Student: One phenylalanine in this target, a bacterial YgiT-type zinc finger domain-containing protein, offers its backbone to a strand of a 79-residue minibinder.

The target is: MMKCVFCKGSLVKKMVEEEVKAGNDHILAEVEAEVCVNCHERYFPQGTIDYLQKLKKELKNKKEQFKPVGQVFRAA

The starting binder is: QLDLFGLRARNVYIRLRPDHVLLVAEFEKGDRSAPGAITFYKDGSMAIDADDEDDLSRLAEILASLSRDQAREIFRRLQ

Here is the predicted structure of the unmutated complex.
Amino acid sequence: MMKCVFCKGSLVKKMVEEEVKAGNDHILAEVEAEVCVNCHERYFPQGTIDYLQKLKKELKNKKEQFKPVGQVFRAA
Amino acid sequence: QLDLFGLRARNVYIRLRPDHVLLVAEFEKGDRSAPGAITFYKDGSMAIDADDEDDLSRLAEILASLSRDQAREIFRRLQ
Repeated sequence: MMKCVFCKGSLVKKMVEEEVKAGNDHILAEVEAEVCVNCHERYFPQGTIDYLQKLKKELKNKKEQFKPVGQVFRAA
Repeated sequence: QLDLFGLRARNVYIRLRPDHVLLVAEFEKGDRSAPGAITFYKDGSMAIDADDEDDLSRLAEILASLSRDQAREIFRRLQ
């Protein structure tokens, strides 16, 4: 069974909210990850990475399918 | 399953960071194979980890067969 690379803690499979940057936009998505119980590092199966990359592409072409959740401000 | 530049990886788990990506998998290239971890940095440098000295040695041989440009491209494609 895979252990955390950094602290050797056990991993648990759970749904997490992952933030993905797409240019100046940020996407929040619920995805499955293996999460270390000790240091909380997240490890994603490849299918999850493929899905997140698909979301980044879709934001450029189908922005109406995404619900805005807040604002980002540039510091003056 | 990953397949880039002759590097194949099965049962892949990925830890993604802005300047590096860590892959935990069963790696294969040519006639060499080993389980473990490979980190691909944005600048094309690479690191390996494995529990077993034989696996570490095999991963090192796999790493030696990848160019810095290939490592940068693997990093980029997983972003």

How do they meet?

Tutor: The structures and binding outcomes here are all computed predictions, not measurements. That phenylalanine is target F44, which hydrogen-bonds backbone to backbone with binder I14. Along the same binder strand, the third, Y13 rests against target M2, E34 and P45, while R15 and R17 form salt bridges with target E41. The binder's C-terminal end reaches Q53 and K56 in a target helix.

Student: Taking that as the parent sequence, is I14L+L16M a stronger or weaker binder?

Tutor: Weaker, by prediction. Binder L14 keeps the bond to target F44 and the packing against I49, and adds Q46. Methionine at 16 only grazes target I49, as leucine does. The hydrogen bond to target Q53 shifts from binder R77 to Q79. None of this clearly explains the loss.

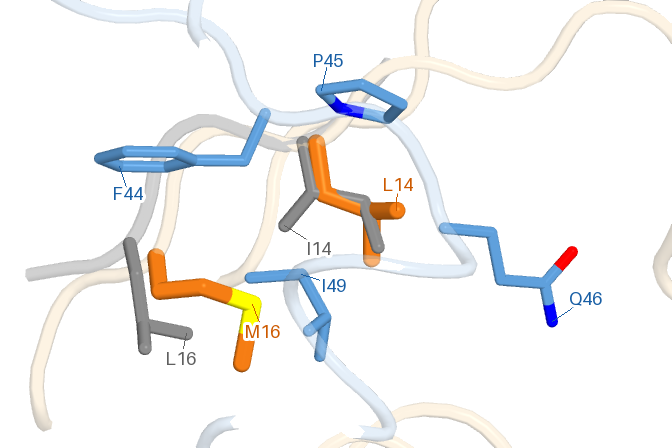
I14L+L16M is shown with old side chains in gray, new ones in orange, and target F44, P45, Q46 and I49 in blue. Only one of the repeated predictions is pictured each time, with dashes for its possible hydrogen bonds; the discussion ignores those that don't recur across predictions.

Student: Does Y13W+L78V lose affinity for the target?

Tutor: Yes, predicted affinity is lost. Tryptophan keeps the tyrosine's partners and also reaches target Y43 and F44. In the binder's second helix, position 78 trades faint contact with target I49 and Q53 for a backbone hydrogen bond to Q53. The added contacts don't account for the result, and either mutation could be responsible.

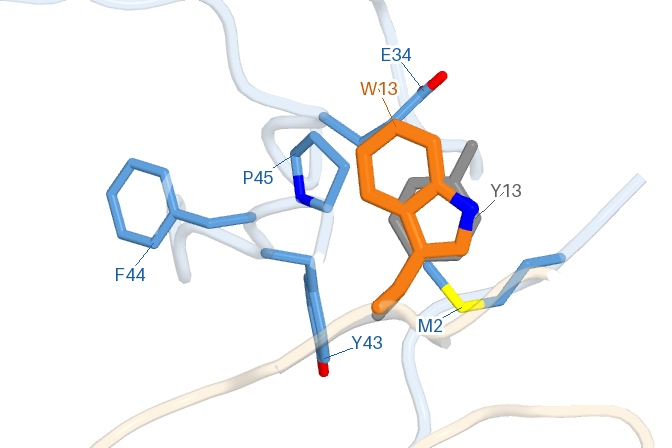
Y13W is shown with target M2, E34, Y43, F44 and P45.

Student: Is R15E+L78H worse at binding than the parent sequence?

Tutor: Yes, it is modelled as worse. Binder E15 still lies against target F6, E41 and Y43, but the salt bridge to E41 becomes a meeting of like charges, a plausible cost. Binder H78 gains a backbone hydrogen bond to target Q53, while the binder's ends lose theirs to Q46 and K56, so repulsion may be only part of it.

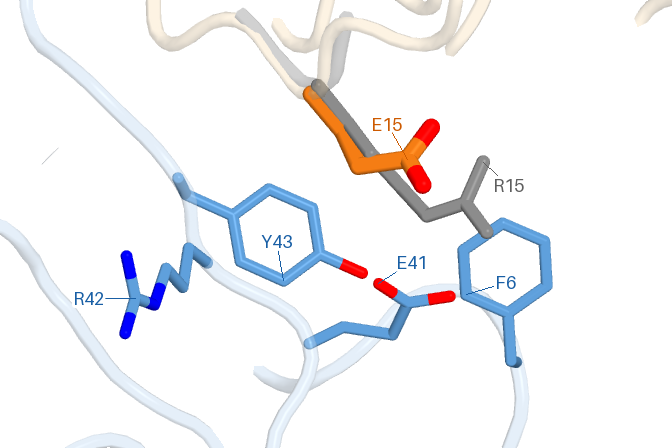
R15E appears beside target F6, E41, R42 and Y43.

Student: Does D69E make a stronger or weaker binder?

Tutor: Neither, it is predicted to be about on par. Binder position 69, in the second helix, has no lasting contact with the target as either residue, and the charge is unchanged. The mutation is not kept.

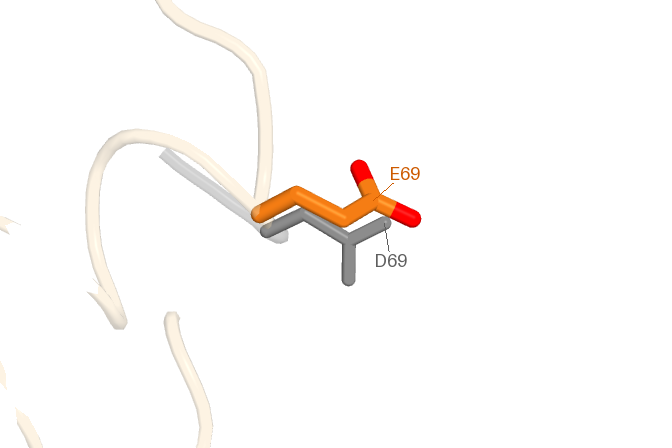
D69E is shown with no target residue near enough to draw.

Student: Does L78V+Q79E lose affinity?

Tutor: Yes, computed affinity falls. The smaller V78 only brushes target I49. The binder's terminal residue, now glutamate, moves its backbone hydrogen bond from target K56 to Q53, and binder R77 loses its own bond to Q53. The tail may be less well anchored, though this step cannot separate the mutations.

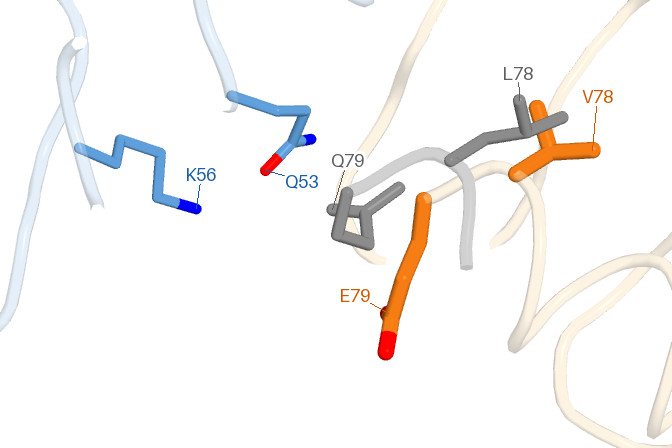
L78V+Q79E is shown with target Q53 and K56.

Student: Is R17E worse at binding the target?

Tutor: Yes, far worse in the prediction. Binder R17 forms a salt bridge with target E41, and with glutamate there the binder cannot be placed reliably. The likely reason is that an attraction turns into repulsion between carboxylates.

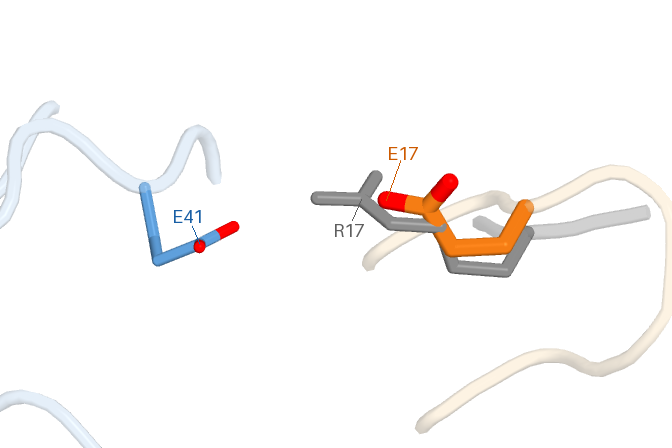
R17E appears with target E41.

Student: Is I14F stronger or weaker than the parent sequence?

Tutor: Stronger, as modelled. Binder F14 keeps the backbone bond to target F44 and the contact with I49, and now also lies against P45 and Q46. The broad ring seems to cover the stretch between the target's strand and helix more fully. A salt bridge from binder D49 to target K8 disappears, yet the design improves, and I14F joins the parent sequence.

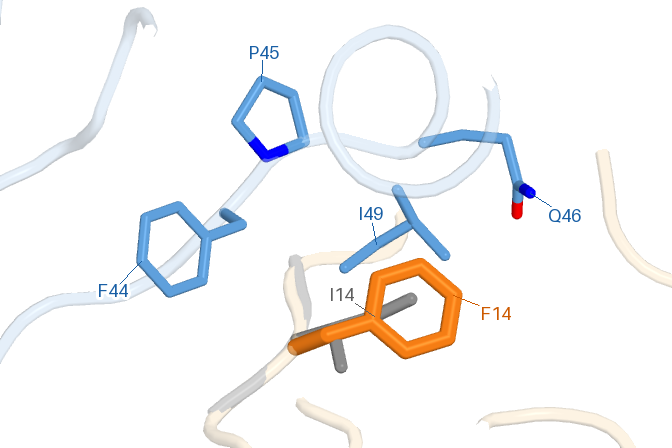
I14F is shown among target F44, P45, Q46 and I49.

Student: On that new parent sequence, does Q79N lose affinity?

Tutor: Yes, it is expected to. The binder's terminal amide side chain becomes one carbon shorter, but the backbone hydrogen bond to target K56 remains. The contacts leave this loss unexplained.

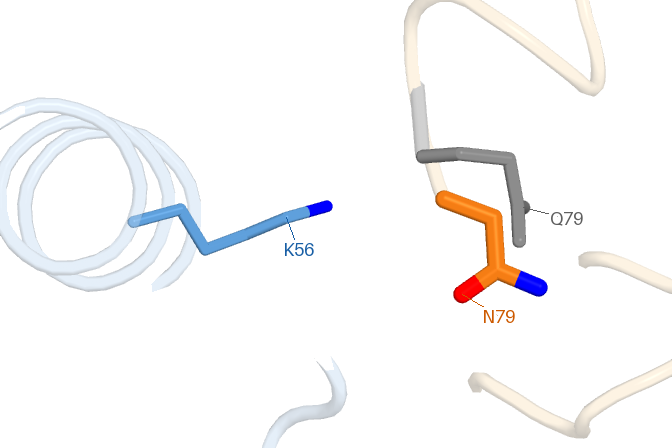
Q79N appears beside target K56.

Student: Is F14Q worse at binding?

Tutor: Yes, it is predicted to be far worse. Phenylalanine's packing against target P45, Q46 and I49 gives way to a complex with no trustworthy arrangement. Glutamine has the same backbone to offer target F44, so I infer that a flexible polar side chain cannot replace the ring's nonpolar surface.

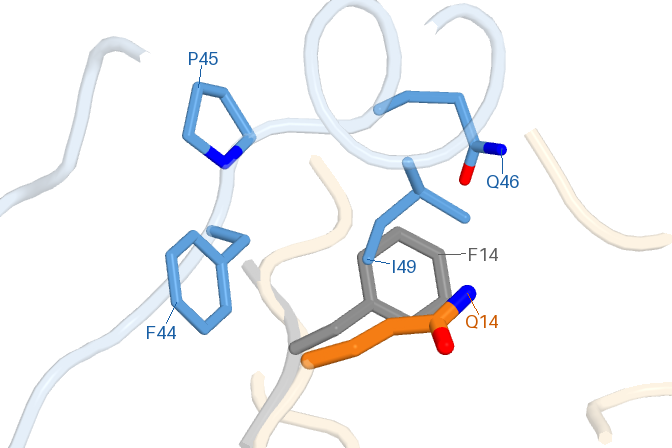
F14Q is shown with target F44, P45, Q46 and I49.

Student: Is R17K+L22K a stronger or weaker binder?

Tutor: Much weaker, by prediction, with no dependable binding geometry. Lysine at 17 keeps the positive charge that faces target E41, though with a different reach. Binder L22, on the fourth strand, sits against target V5 and F6, and burying a charge on that nonpolar patch would be costly. That makes L22K a suspect, but it is not tested alone.

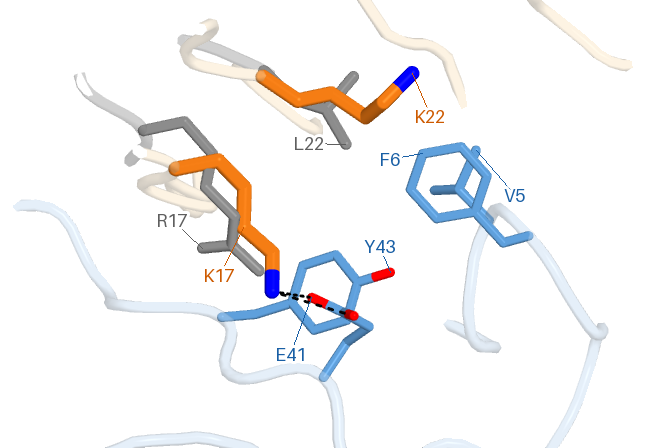
R17K+L22K appears with target V5, F6, E41 and Y43.

Student: Does R15E+R17Y lose affinity for the target?

Tutor: Yes, the predicted loss is large. Both binder arginines that pair with target E41 are gone, and an acid takes the place of one. The binder's position becomes too uncertain to read new contacts, but the result fits the idea that negative charge near E41 is unwelcome.

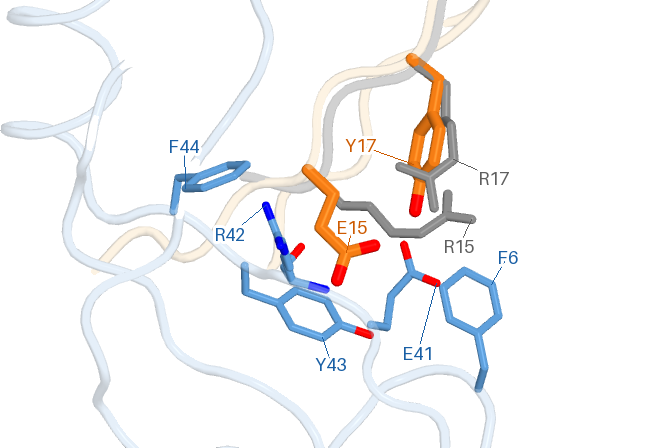
R15E+R17Y is laid onto the earlier design's pose beside target F6, E41, R42, Y43 and F44.

Student: Is F14L worse at binding than the parent sequence?

Tutor: Yes, far worse, as computed. Leucine keeps the bond to target F44 and touches Q46 and I49, but no longer reaches P45. Binder V12 gains a backbone bond with target Q46, and binder D49 regains target K8, without making up the difference. Being hydrophobic is apparently not enough here, and the ring's size and flat shape probably matter.

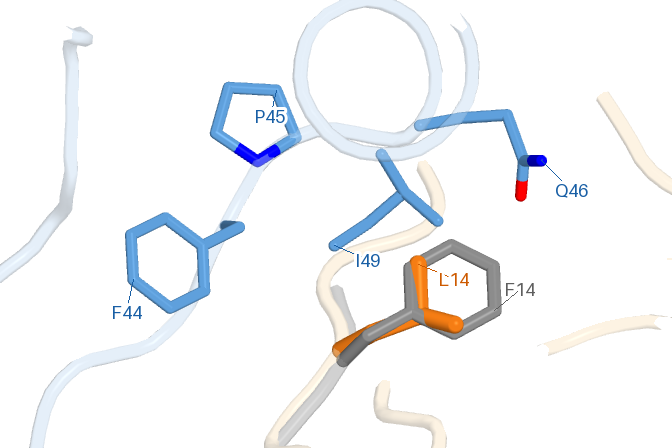
F14L is shown among target F44, P45, Q46 and I49.

Student: Does R15Y give a stronger or weaker binder?

Tutor: Stronger, according to the prediction. Like arginine, tyrosine lies against target F6, E41 and Y43, and it replaces the salt bridge to E41 with a hydrogen bond. An uncharged, largely nonpolar side chain may suit those aromatic neighbours better. The parent sequence now carries I14F+R15Y.

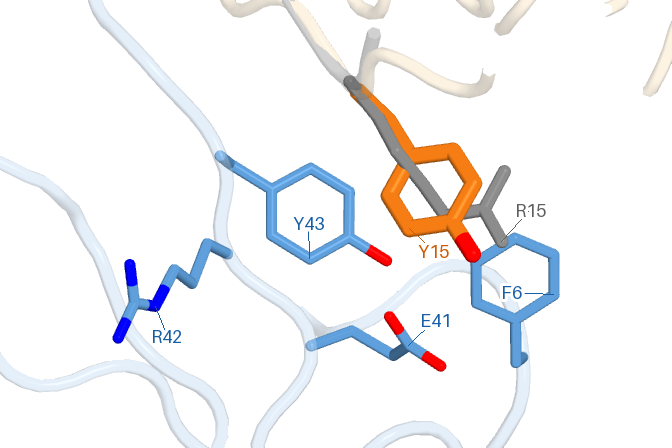
R15Y appears beside target F6, E41, R42 and Y43.

Student: Does Y15L then lose affinity?

Tutor: No, predicted affinity is preserved. Leucine touches the same target residues without the hydrogen bond to E41. That suggests nonpolar packing matters more at binder position 15 than either that bond or an aromatic ring. With no clear gain, Y15 stays.

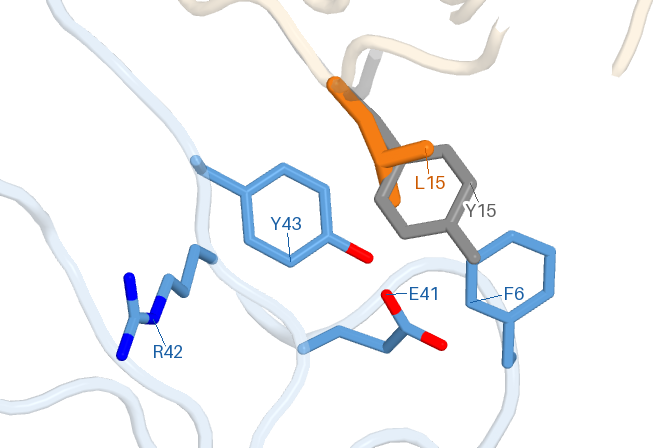
Y15L is shown with target F6, E41, R42 and Y43.

Student: Is L2P+F14E worse at binding the target?

Tutor: Yes, it is modelled as far worse, and no reliable complex emerges. Binder L2 rests against target Q46, and proline could distort the first strand, where it sits. Glutamate at 14 removes the ring and brings a charge toward target P45 and I49. The other replacements of F14 suggest this could be enough, though proline may contribute.

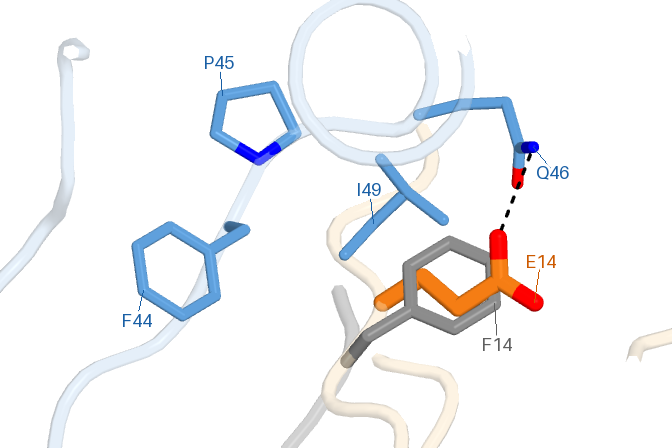
F14E appears with target F44, P45, Q46 and I49.

Student: Is L2M+Y13M stronger or weaker than the parent sequence?

Tutor: Stronger, by prediction, and both mutations are carried forward. In this parent sequence, binder Y13 touches target M2, E34, Y43 and P45. Methionine keeps those and adds F44, perhaps because its flexible chain adapts to the surface. Tryptophan also reaches F44 in an earlier, losing pair, so that contact guarantees nothing. The methionine at binder position 2 only skims target Q46, where leucine packs against it. Neither mutation can take the credit alone.

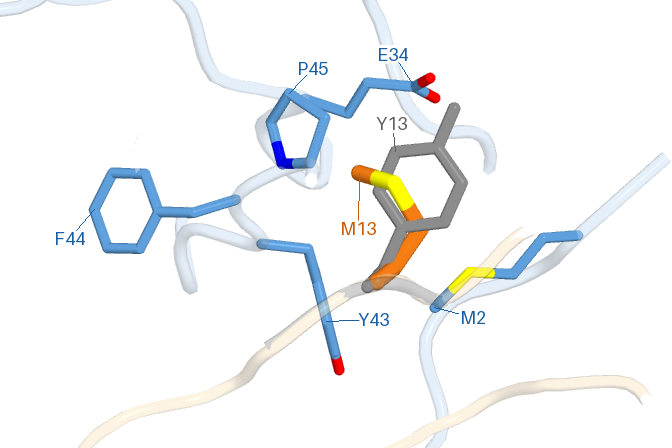
Y13M is shown among target M2, E34, Y43, F44 and P45.

Student: Does M13I+F14V lose affinity?

Tutor: Yes, computed affinity drops sharply. Binder M13 and F14 together cover the target from M2 and E34 across to I49, and the variant has no convincing placement there. Both replacements branch close to the backbone and reach less far. Losing the ring is a likely cause, while isoleucine's share is unknown.

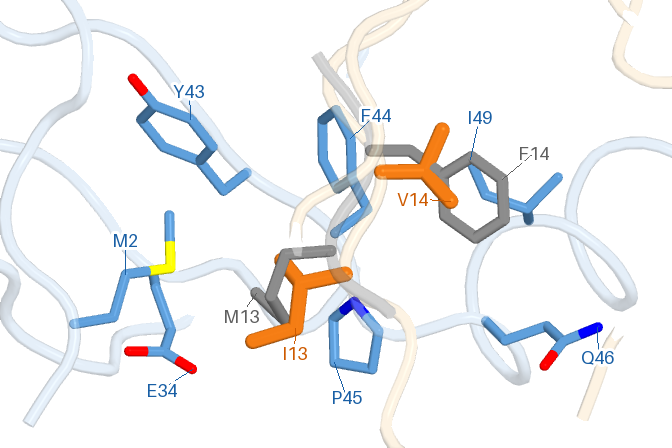
M13I+F14V appears with target M2, E34, Y43, F44, P45, Q46 and I49.

Student: Which design comes out best overall?

Tutor: The one carrying L2M+Y13M+I14F+R15Y, which is predicted to bind far better than the start, with a confidently modelled interface.

Its sequence is: QMDLFGLRARNVMFYLRPDHVLLVAEFEKGDRSAPGAITFYKDGSMAIDADDEDDLSRLAEILASLSRDQAREIFRRLQ

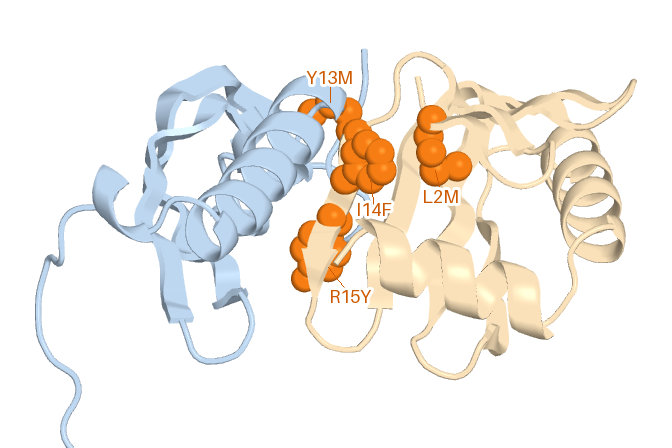
The final complex has the target in pale blue and the binder in pale orange, with side chains that differ from the start as orange spheres.

Student: So what does this target want from a binder?

Tutor: The predictions favor a strand that pairs with the backbone of target F44, with binder positions 13 to 15 carrying the interface. At 14 they favor phenylalanine, spread over target P45, Q46 and I49. At 15, tyrosine or leucine suits target F6 and Y43. At 13, methionine is favored, with the caveat that it arrives together with L2M.

Around that core, nonpolar binder residues add support, with L16 against target F44 and I49, L22 against V5, and V24 against M2. Binder R77 and Q79 make backbone hydrogen bonds to target Q53 and K56, and no variant altered at 78 or 79 improves on its parent sequence.

The predictions argue against smaller or polar residues at 14, acids at 15 or 17 near target E41 and, less certainly, a charge at 22. They also favor keeping R17, although its salt bridge is not among the final design's contacts.